Q: The target is uS17, a small ribosomal subunit protein from Syntrophobacter fumaroxidans: MEEQKSGRKTRVGRVLSNKMDKTVVVVVERLIHHPQYHKFIRRQNKFKAHDAQNACRVGDRVIIEESRPISKDKRWVVVQVLDKAVI

The starting binder is an antibody Fv: VH: EVQLVESGGGLVQPGRSLRLSCTASGFTFSKSRMSWVRQAPGKGLEWVAEIDSVEDDGHTEYAESVKGRFTISRDDSKSIVYLQMNSLRTEDTALYYCTRRLFYRPPSSGRYVLLMDVWGKGTTVTVSS VL: DIQMTQSPSSVSASVGDRVTITCRASQSIRNLLNWYQQKPGKAPKLLIYAASSLQSGVPSRFSGSGSGTDFTLTISSLQPEDFASYFCQQGFLSPQTFGGGTKVEME

Folding the sequences together gives this model.
């Protein structure tokens, strides 16, 4: 098994919104340590991802995979739900 | 040779903080996902935290048992991943492993398997009054 | 969370024996199961990924099978270096969870 990073980019994030047909907004969040203040800063990036079956719920943790553009702003596809929202 | 070497473990009192380090060598660290897994004495393995590569926007995630208290971070210039552990509890007592994490997609599957293909020997954290 | 039940917890065996270890998931994880080997004082080592694929450098006496909820790791002819603990891990959902381990020890 080679290191698994083929030509396709992946991101892990949480579904922030599923209000659009076959489209979810996925947020990728990280915490960055601020060295001067010993404080953690939240950073977020948001991605529109295709959800062909409208299967995702807000709060689900998902893998999204880069694809050719599906629409102007949609270049990602939900390939897998890793963790379903509790509520 | 691919290696992960953890350090920073020790004996601390409850409520105190400790910072673990994991030095990586032998692979392209900046493109790698990393995680921490712990094993309490006499218990099984428990995933603790993960961090994606910077090229994958650096997503971090935490086990519910440590969320809000632990922070994973990385310094790609030094090839080090850190685990900052605040507000330590006796149940955090464990051997802490640094791991390299892969998302592998089998050729005949549309799904990824999540795995840890490289592990360090671990560093021991004991939280005791 | 997906619970992983591993059995037996230990097995006593001799060199040359066939050893079988099982792992059961509390729900279907398809074939997304991994096996690890750990010798005392050493780092864990990935043996098998996706139920049946051998990691590079792993001898062919190791094999994995199963899908859904029931999985098996088999060592066809135990060697001295195979005395170790073995762990399964589901790689299907977060949080990834591990079996309790099986210690293979010399009889």
């Amino acid at each position: 098994m080679e290191e698994q990073k083929s030509g396709r980019k992946t991101r892990v994030g949480r579904v922030l919104s599923n209000k659009m047909d076959k489209t979810v907004v996925v947020v990728v969040e990280r915490l960055i340590h601020h060295p001067q203040y010993h404080k953690f800063i939240r950073r977020q990036n948001k991605f529109k991802a295709h959800d062909a079956q409208n299967a995702c719920r807000v709060g689900d943790r998902v893998i999204i995979e880069e694809s050719r553009p599906i629409s102007k702003d949609k270049r990602w596809v939900v390939v897998q739900v890793l963790d379903k929202a509790v509520i | 040779e691919v290696q992960l070497v953890e350090s920073g473990g020790g004996l601390v009192q409850p409520g105190r903080s400790l910072r673990l380090s994991c030095t990586a060598s032998g692979f392209t660290f900046s493109k790698s996902r990393m995680s921490w897994v712990r094993q309490a004495p006499g218990k099984g393995l428990e995933w603790v935290a993960e961090i994606d590569s910077v090229e994958d926007d650096g997503h971090t995630e935490y086990a519910e048992s440590v969320k809000g208290r632990f922070t994973i971070s990385r310094d790609d210039s030094k090839s080090i991943v850190y685990l900052q552990m605040n507000s330590l509890r006796t149940e955090d007592t464990a051997l802490y492993y640094c791991t390299r994490r892969l998302f592998y997609r089998p050729p005949s599957s549309g799904r990824y398997v999540l795995l840890m293909d490289v592990w360090g020997k671990g560093t021991t954290v004991t939280v005791s009054s | 969370d997906i619970q992983m039940t591993q059995s037996p917890s230990s097995v006593s065996a001799s060199v040359g024996d066939r050893v079988t270890i099982t792992c059961r998931a509390s729900q279907s994880i398809r074939n997304l199961l991994n096996w690890y080997q750990q010798k005392p004082g050493k780092a864990p080592k990935l043996l098998i990924y996706a139920a049946s694929s051998l990691q590079s450098g792993v001898p062919s006496r190791f094999s994995g099978s199963g899908s859904g909820t029931d999985f098996t790791l088999t060592i066809s002819s135990l060697q001295p270096e195979d005395f170790a603990s073995y762990f399964c891990q589901q790689g299907f959902l977060s949080p990834q969870t591990f079996g309790g381990g099986t210690k293979v020890e010399m009889e």

Where does it sit?

A: Mainly on the target's strands, and beside its N-terminal tail. Structures and binding changes alike are computed, with no measurement to confirm them. Binder residues carry H: or L: for the heavy or light chain, each numbered sequentially; unprefixed residues are the target's.

Q: What does H:Tyr104Arg do in CDR-H3?

A: The tyrosine rests against Met1. The variant is predicted to bind worse than the start and is dropped. It has no reliable pose, so contacts cannot say why.

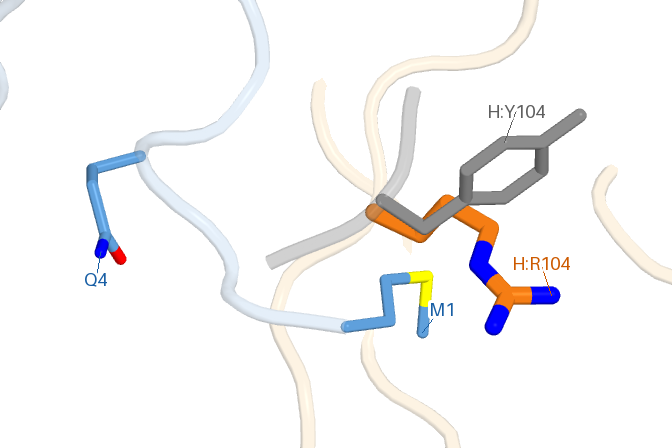
H:Tyr104Arg near Met1 and Gln4, with the old side chain gray, the new one orange and target residues blue. Throughout, dashed lines are the polar contacts of just the one model drawn; the text goes by what most predictions agree on, which may be fewer bonds.

Q: And H:Val54Ile, H:Asp57Ala and L:Pro95Leu together?

A: In CDR-H2, H:Val54 grazes Arg30, while H:Asp57 forms a salt bridge with Arg11 and a hydrogen bond with Asn45. L:Pro95, in CDR-L3, has no stable contact. Predicted affinity is far higher, making this the running best. The pose shifts: H:Ile54 lies against Leu31 and Phe40 and pairs backbones with Leu31, H:Ala57 meets Glu29 and Arg30, and L:Leu95 brushes Asp83. Better nonpolar packing may explain the gain, but no substitution is isolated.

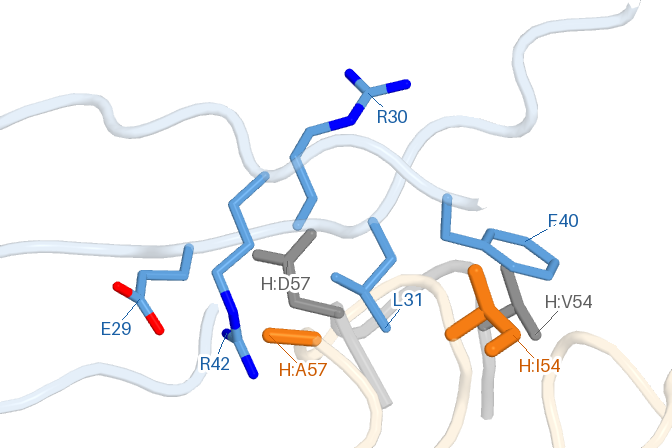
H:Asp57Ala and H:Val54Ile near Arg30, Leu31 and Phe40, with the old binder overlaid on the new pose.

Q: What about H:Ile54Pro, H:Phe103Met and H:Leu115Tyr?

A: H:Ile54 covers Leu31 and Phe40; in CDR-H3, H:Phe103 touches Leu82 and H:Leu115 touches Met1. This variant is predicted to bind far more weakly than the running best. In a shifted pose, proline loses Phe40, methionine moves to Val12 and Ile63, and tyrosine hydrogen-bonds to Glu3. Lost packing at Phe40 and Leu82 may contribute.

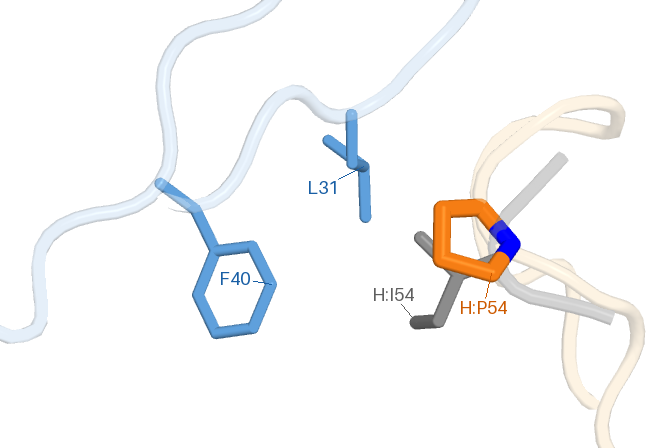
H:Ile54Pro beside Leu31 and Phe40.

Q: How do H:Ile54Gln and H:Tyr104His fare?

A: They replace the isoleucine on Leu31 and Phe40 and a tyrosine now touching Met1, Glu2 and Gln4. The pair is predicted to be neutral and is not kept. Glutamine retains only the backbone bond to Leu31, and histidine only Met1. New polar contacts, including an H:Glu55 salt bridge to Arg11, may offset the lost packing.

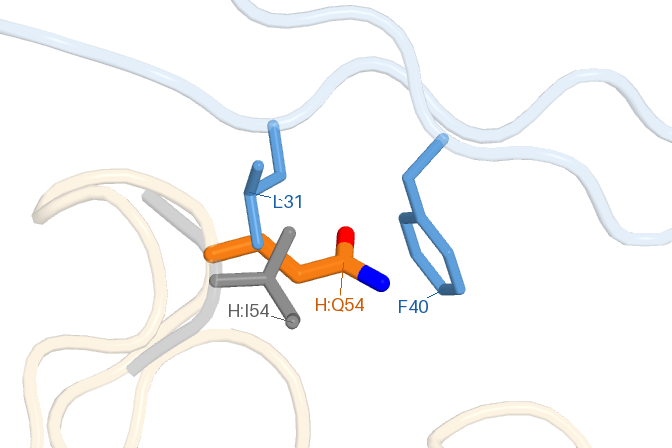
H:Ile54Gln beside Leu31 and Phe40.

Q: What does H:Tyr104Arg do on this background?

A: The tyrosine has those same tail contacts, including a hydrogen bond to the Glu2 backbone. The predicted effect is negative. Arginine pairs with Glu3, but H:Ile54 loses Phe40 and H:Ala57 loses Arg30, so the cost may lie in disturbing CDR-H2.

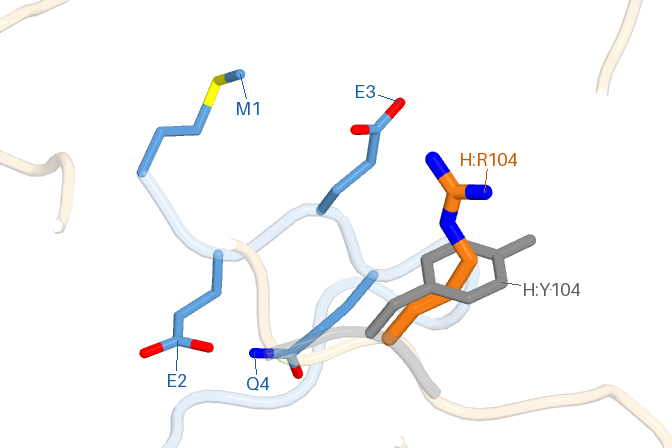
H:Tyr104Arg with Met1, Glu2, Glu3 and Gln4.

Q: And H:Gly58Phe, in CDR-H2?

A: The glycine hardly reaches Leu31. The variant is predicted to bind more tightly and becomes the running best. The new ring lies against Leu31, probably burying nonpolar surface that glycine, lacking a side chain, leaves open.

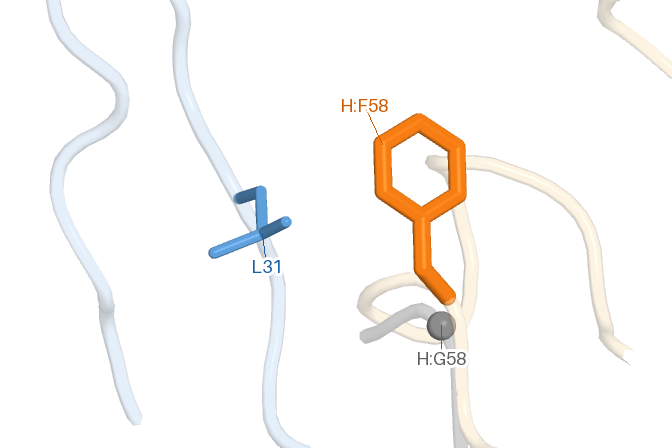
H:Gly58Phe beside Leu31.

Q: What happens with H:Arg33Trp and H:Ile54Met?

A: H:Arg33, in CDR-H1, skims Val12, and H:Ile54 sits on Leu31 and Phe40. Predicted affinity is lower. Tryptophan packs against Val12, and methionine keeps both partners and adds Ile32, so local contacts do not explain it. Elsewhere H:Phe103 loses Leu82, which may matter.

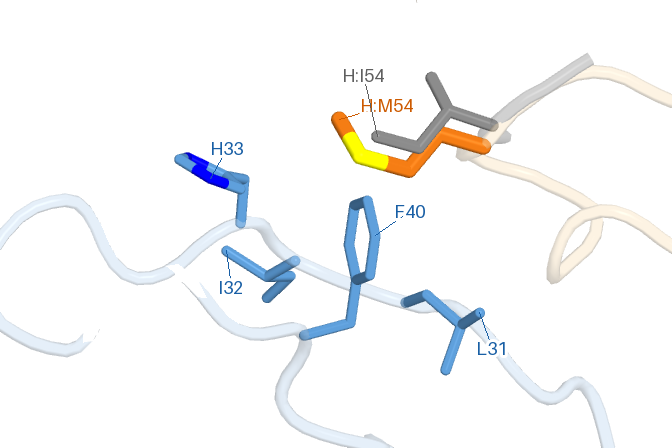
H:Ile54Met among Leu31, Ile32, His33 and Phe40.

Q: What about H:Tyr104Arg with H:Pro106Val?

A: Here the tyrosine touches Met1 and Gln4, while the CDR-H3 proline has no lasting partner. The pair is predicted to be beneficial and joins the running best. Arginine only brushes Met1 and valine holds nothing, but H:Phe58 gains Phe40, H:Asp56 forms a salt bridge with Arg61, and H:Ile54 recovers its backbone bond to Leu31. Removing proline may let the binder settle differently. However, the earlier arginine variants also lack H:Phe58, so valine cannot take sole credit.

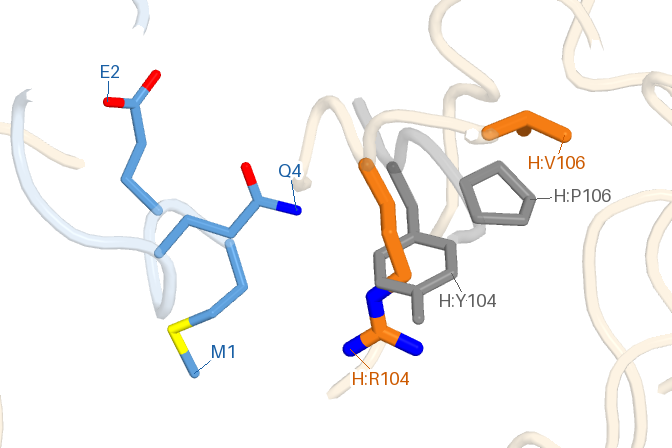
H:Tyr104Arg and H:Pro106Val with Met1, Glu2 and Gln4.

Q: And H:Leu102Ile, in CDR-H3?

A: The leucine makes only glancing contact with Met1. Predicted affinity is about unchanged, so leucine stays. Isoleucine touches Glu2 just as lightly, suggesting that neither contributes much.

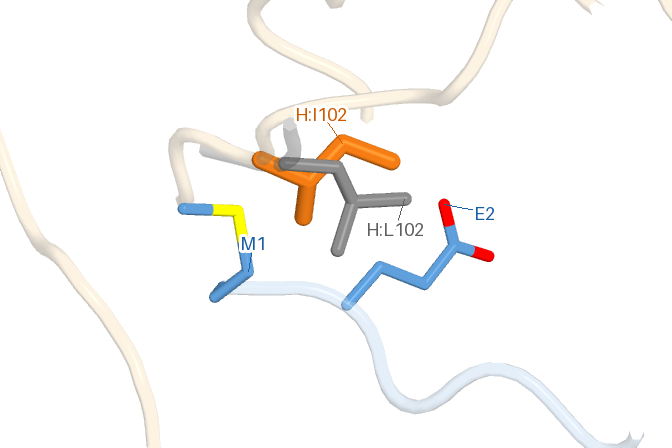
H:Leu102Ile near Met1 and Glu2.

Q: How about H:Glu55Ser, H:Ala57Met and H:Tyr112Asp?

A: H:Glu55 grazes Glu29 and Arg30, and H:Ala57 fits against both and Leu31. H:Tyr112, in CDR-H3, contacts Thr10, Ile63, Glu65 and Val79, hydrogen-bonding to Glu65 and, through its backbone, Gln80. The variant is predicted to bind far worse, with no dependable pose. Replacing a well-packed ring with a negative charge near Glu65 is a plausible cause, though the other substitutions may share the blame.

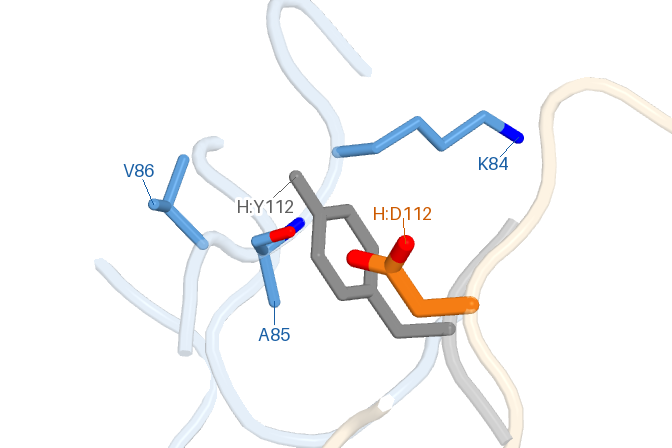
H:Tyr112Asp with Lys84, Ala85 and Val86, the old binder overlaid on the new pose.

Q: What does H:Arg33Lys do?

A: The arginine only just reaches Val12. The predicted effect is strongly negative, although the charge is preserved. Lysine finds no consistent partner, H:Leu114 loses Leu82, and other residues pick up tail contacts. Arginine might support the binder's loops, but its direct contacts do not explain so large a drop.

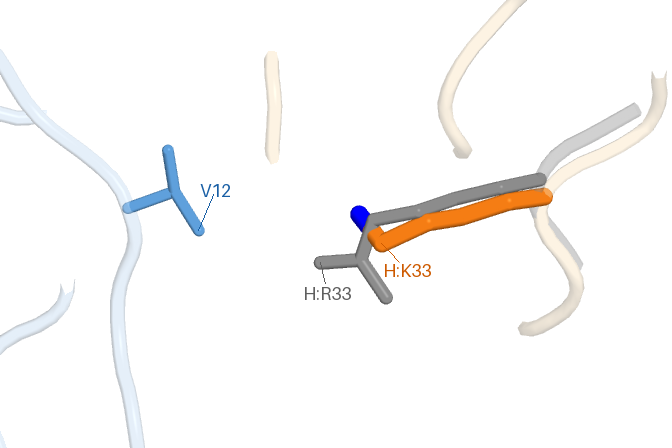
H:Arg33Lys near Val12.

Q: And H:Glu55Tyr with H:Ala57Arg?

A: The glutamate lightly touches Glu29 and Arg30, while alanine sits against those and Leu31. Predicted affinity is much lower. Tyrosine reaches Met1; arginine keeps alanine's partners and forms a salt bridge with Glu29, but approaches Arg14. Charge repulsion or crowding may outweigh that bridge, though the substitutions cannot be separated.

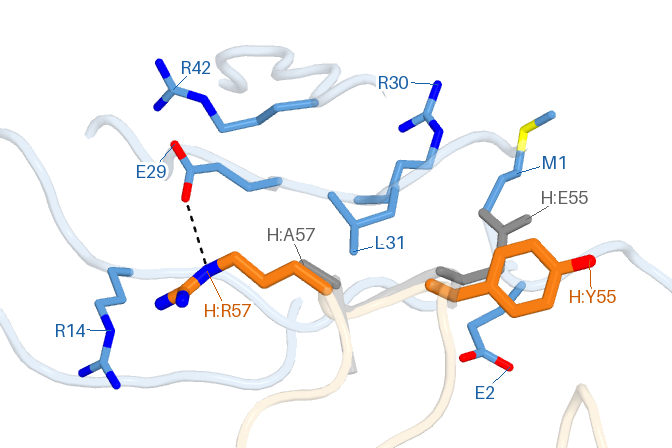
H:Ala57Arg and H:Glu55Tyr with Met1, Arg14, Glu29, Arg30 and Leu31.

Q: What about H:Leu102Ile, H:Phe103Met and L:Phe92Asn?

A: H:Leu102 skims Met1, H:Phe103 spans Ile63 and Leu82, and L:Phe92, in CDR-L3, bonds to Gln80 through its backbone. The set is predicted to be neutral and is left behind. Isoleucine has no firm contact and methionine keeps only Ile63, but L:Leu93 takes up Leu82, perhaps compensating. Asparagine preserves the backbone bond, which needs no ring.

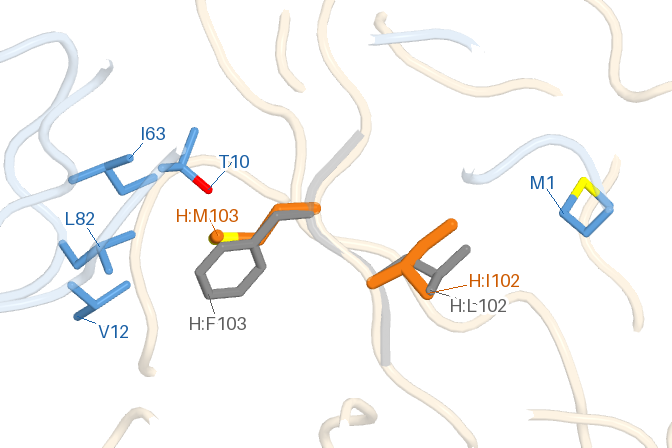
H:Phe103Met and H:Leu102Ile with Met1, Thr10, Val12, Ile63 and Leu82.

Q: And H:Phe58Glu with H:Leu102Ile and H:Phe103Met?

A: H:Phe58 covers Leu31 and Phe40, and the other two start as before. This combination is predicted to bind more weakly. Glutamate keeps Leu31 but loses Phe40, while methionine again holds only Ile63. Since the two CDR-H3 substitutions are tolerated in the previous variant, a charge on this nonpolar patch is the likeliest cause.

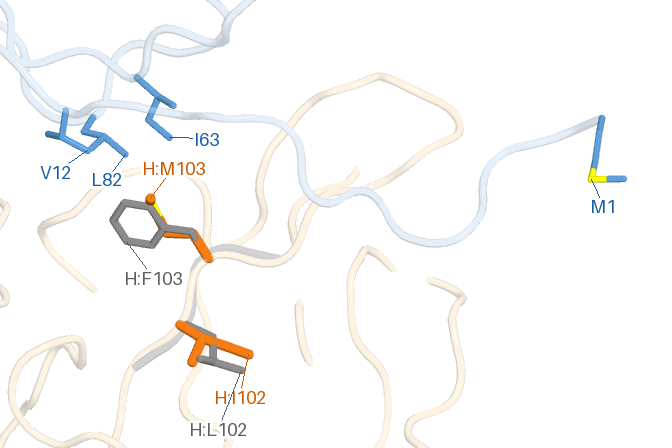
H:Phe103Met and H:Leu102Ile with Met1, Val12, Ile63 and Leu82.

Q: What does H:Tyr112His do?

A: The tyrosine lies among Thr10, Ile63 and Val79 and hydrogen-bonds to Glu65. The substitution is predicted to be deleterious. Histidine retains just Ile63 and the backbone bond to Gln80, presumably being too short to fill the site and reach Glu65.

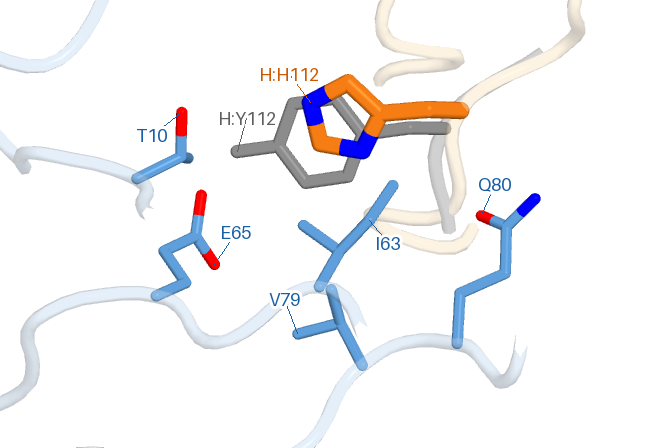
H:Tyr112His among Thr10, Ile63, Glu65, Val79 and Gln80.

Q: Which design is best overall?

A: The one carrying H:Val54Ile, H:Asp57Ala, H:Gly58Phe, H:Tyr104Arg, H:Pro106Val and L:Pro95Leu. It is predicted to bind far better than the start, with moderate confidence in the modelled interface. Its sequence is: VH: EVQLVESGGGLVQPGRSLRLSCTASGFTFSKSRMSWVRQAPGKGLEWVAEIDSIEDAFHTEYAESVKGRFTISRDDSKSIVYLQMNSLRTEDTALYYCTRRLFRRVPSSGRYVLLMDVWGKGTTVTVSS VL: DIQMTQSPSSVSASVGDRVTITCRASQSIRNLLNWYQQKPGKAPKLLIYAASSLQSGVPSRFSGSGSGTDFTLTISSLQPEDFASYFCQQGFLSLQTFGGGTKVEME

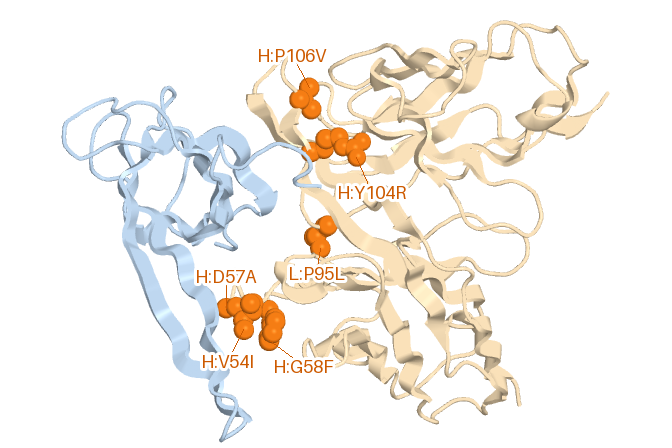
The whole complex, with the target pale blue, the binder pale orange and side chains that differ from the start as orange spheres.

Q: What does this target want from a binder?

A: The predictions favor covering two nonpolar patches. Leu31 and Phe40 suit hydrophobic H:Ile54 and aromatic H:Phe58, with small H:Ala57 alongside. Ile63, Val79 and Leu82 take H:Tyr112, whose hydroxyl can reach Glu65, and nonpolar H:Phe103 and H:Leu114. Around these, acidic H:Asp52 and H:Asp56 pair with Arg61, H:Arg105 pairs with Glu65, and L:Ser94 bonds to Arg61 and Leu82.

They also favor keeping H:Arg33 despite its slight contact, while H:Arg104 depends on its background. They argue against shrinking H:Tyr112 and, less certainly because those substitutions come in groups, against proline at H:54, bulk at H:57 or a negative charge at H:58. Extra contacts with the tail are no dependable sign of higher predicted affinity.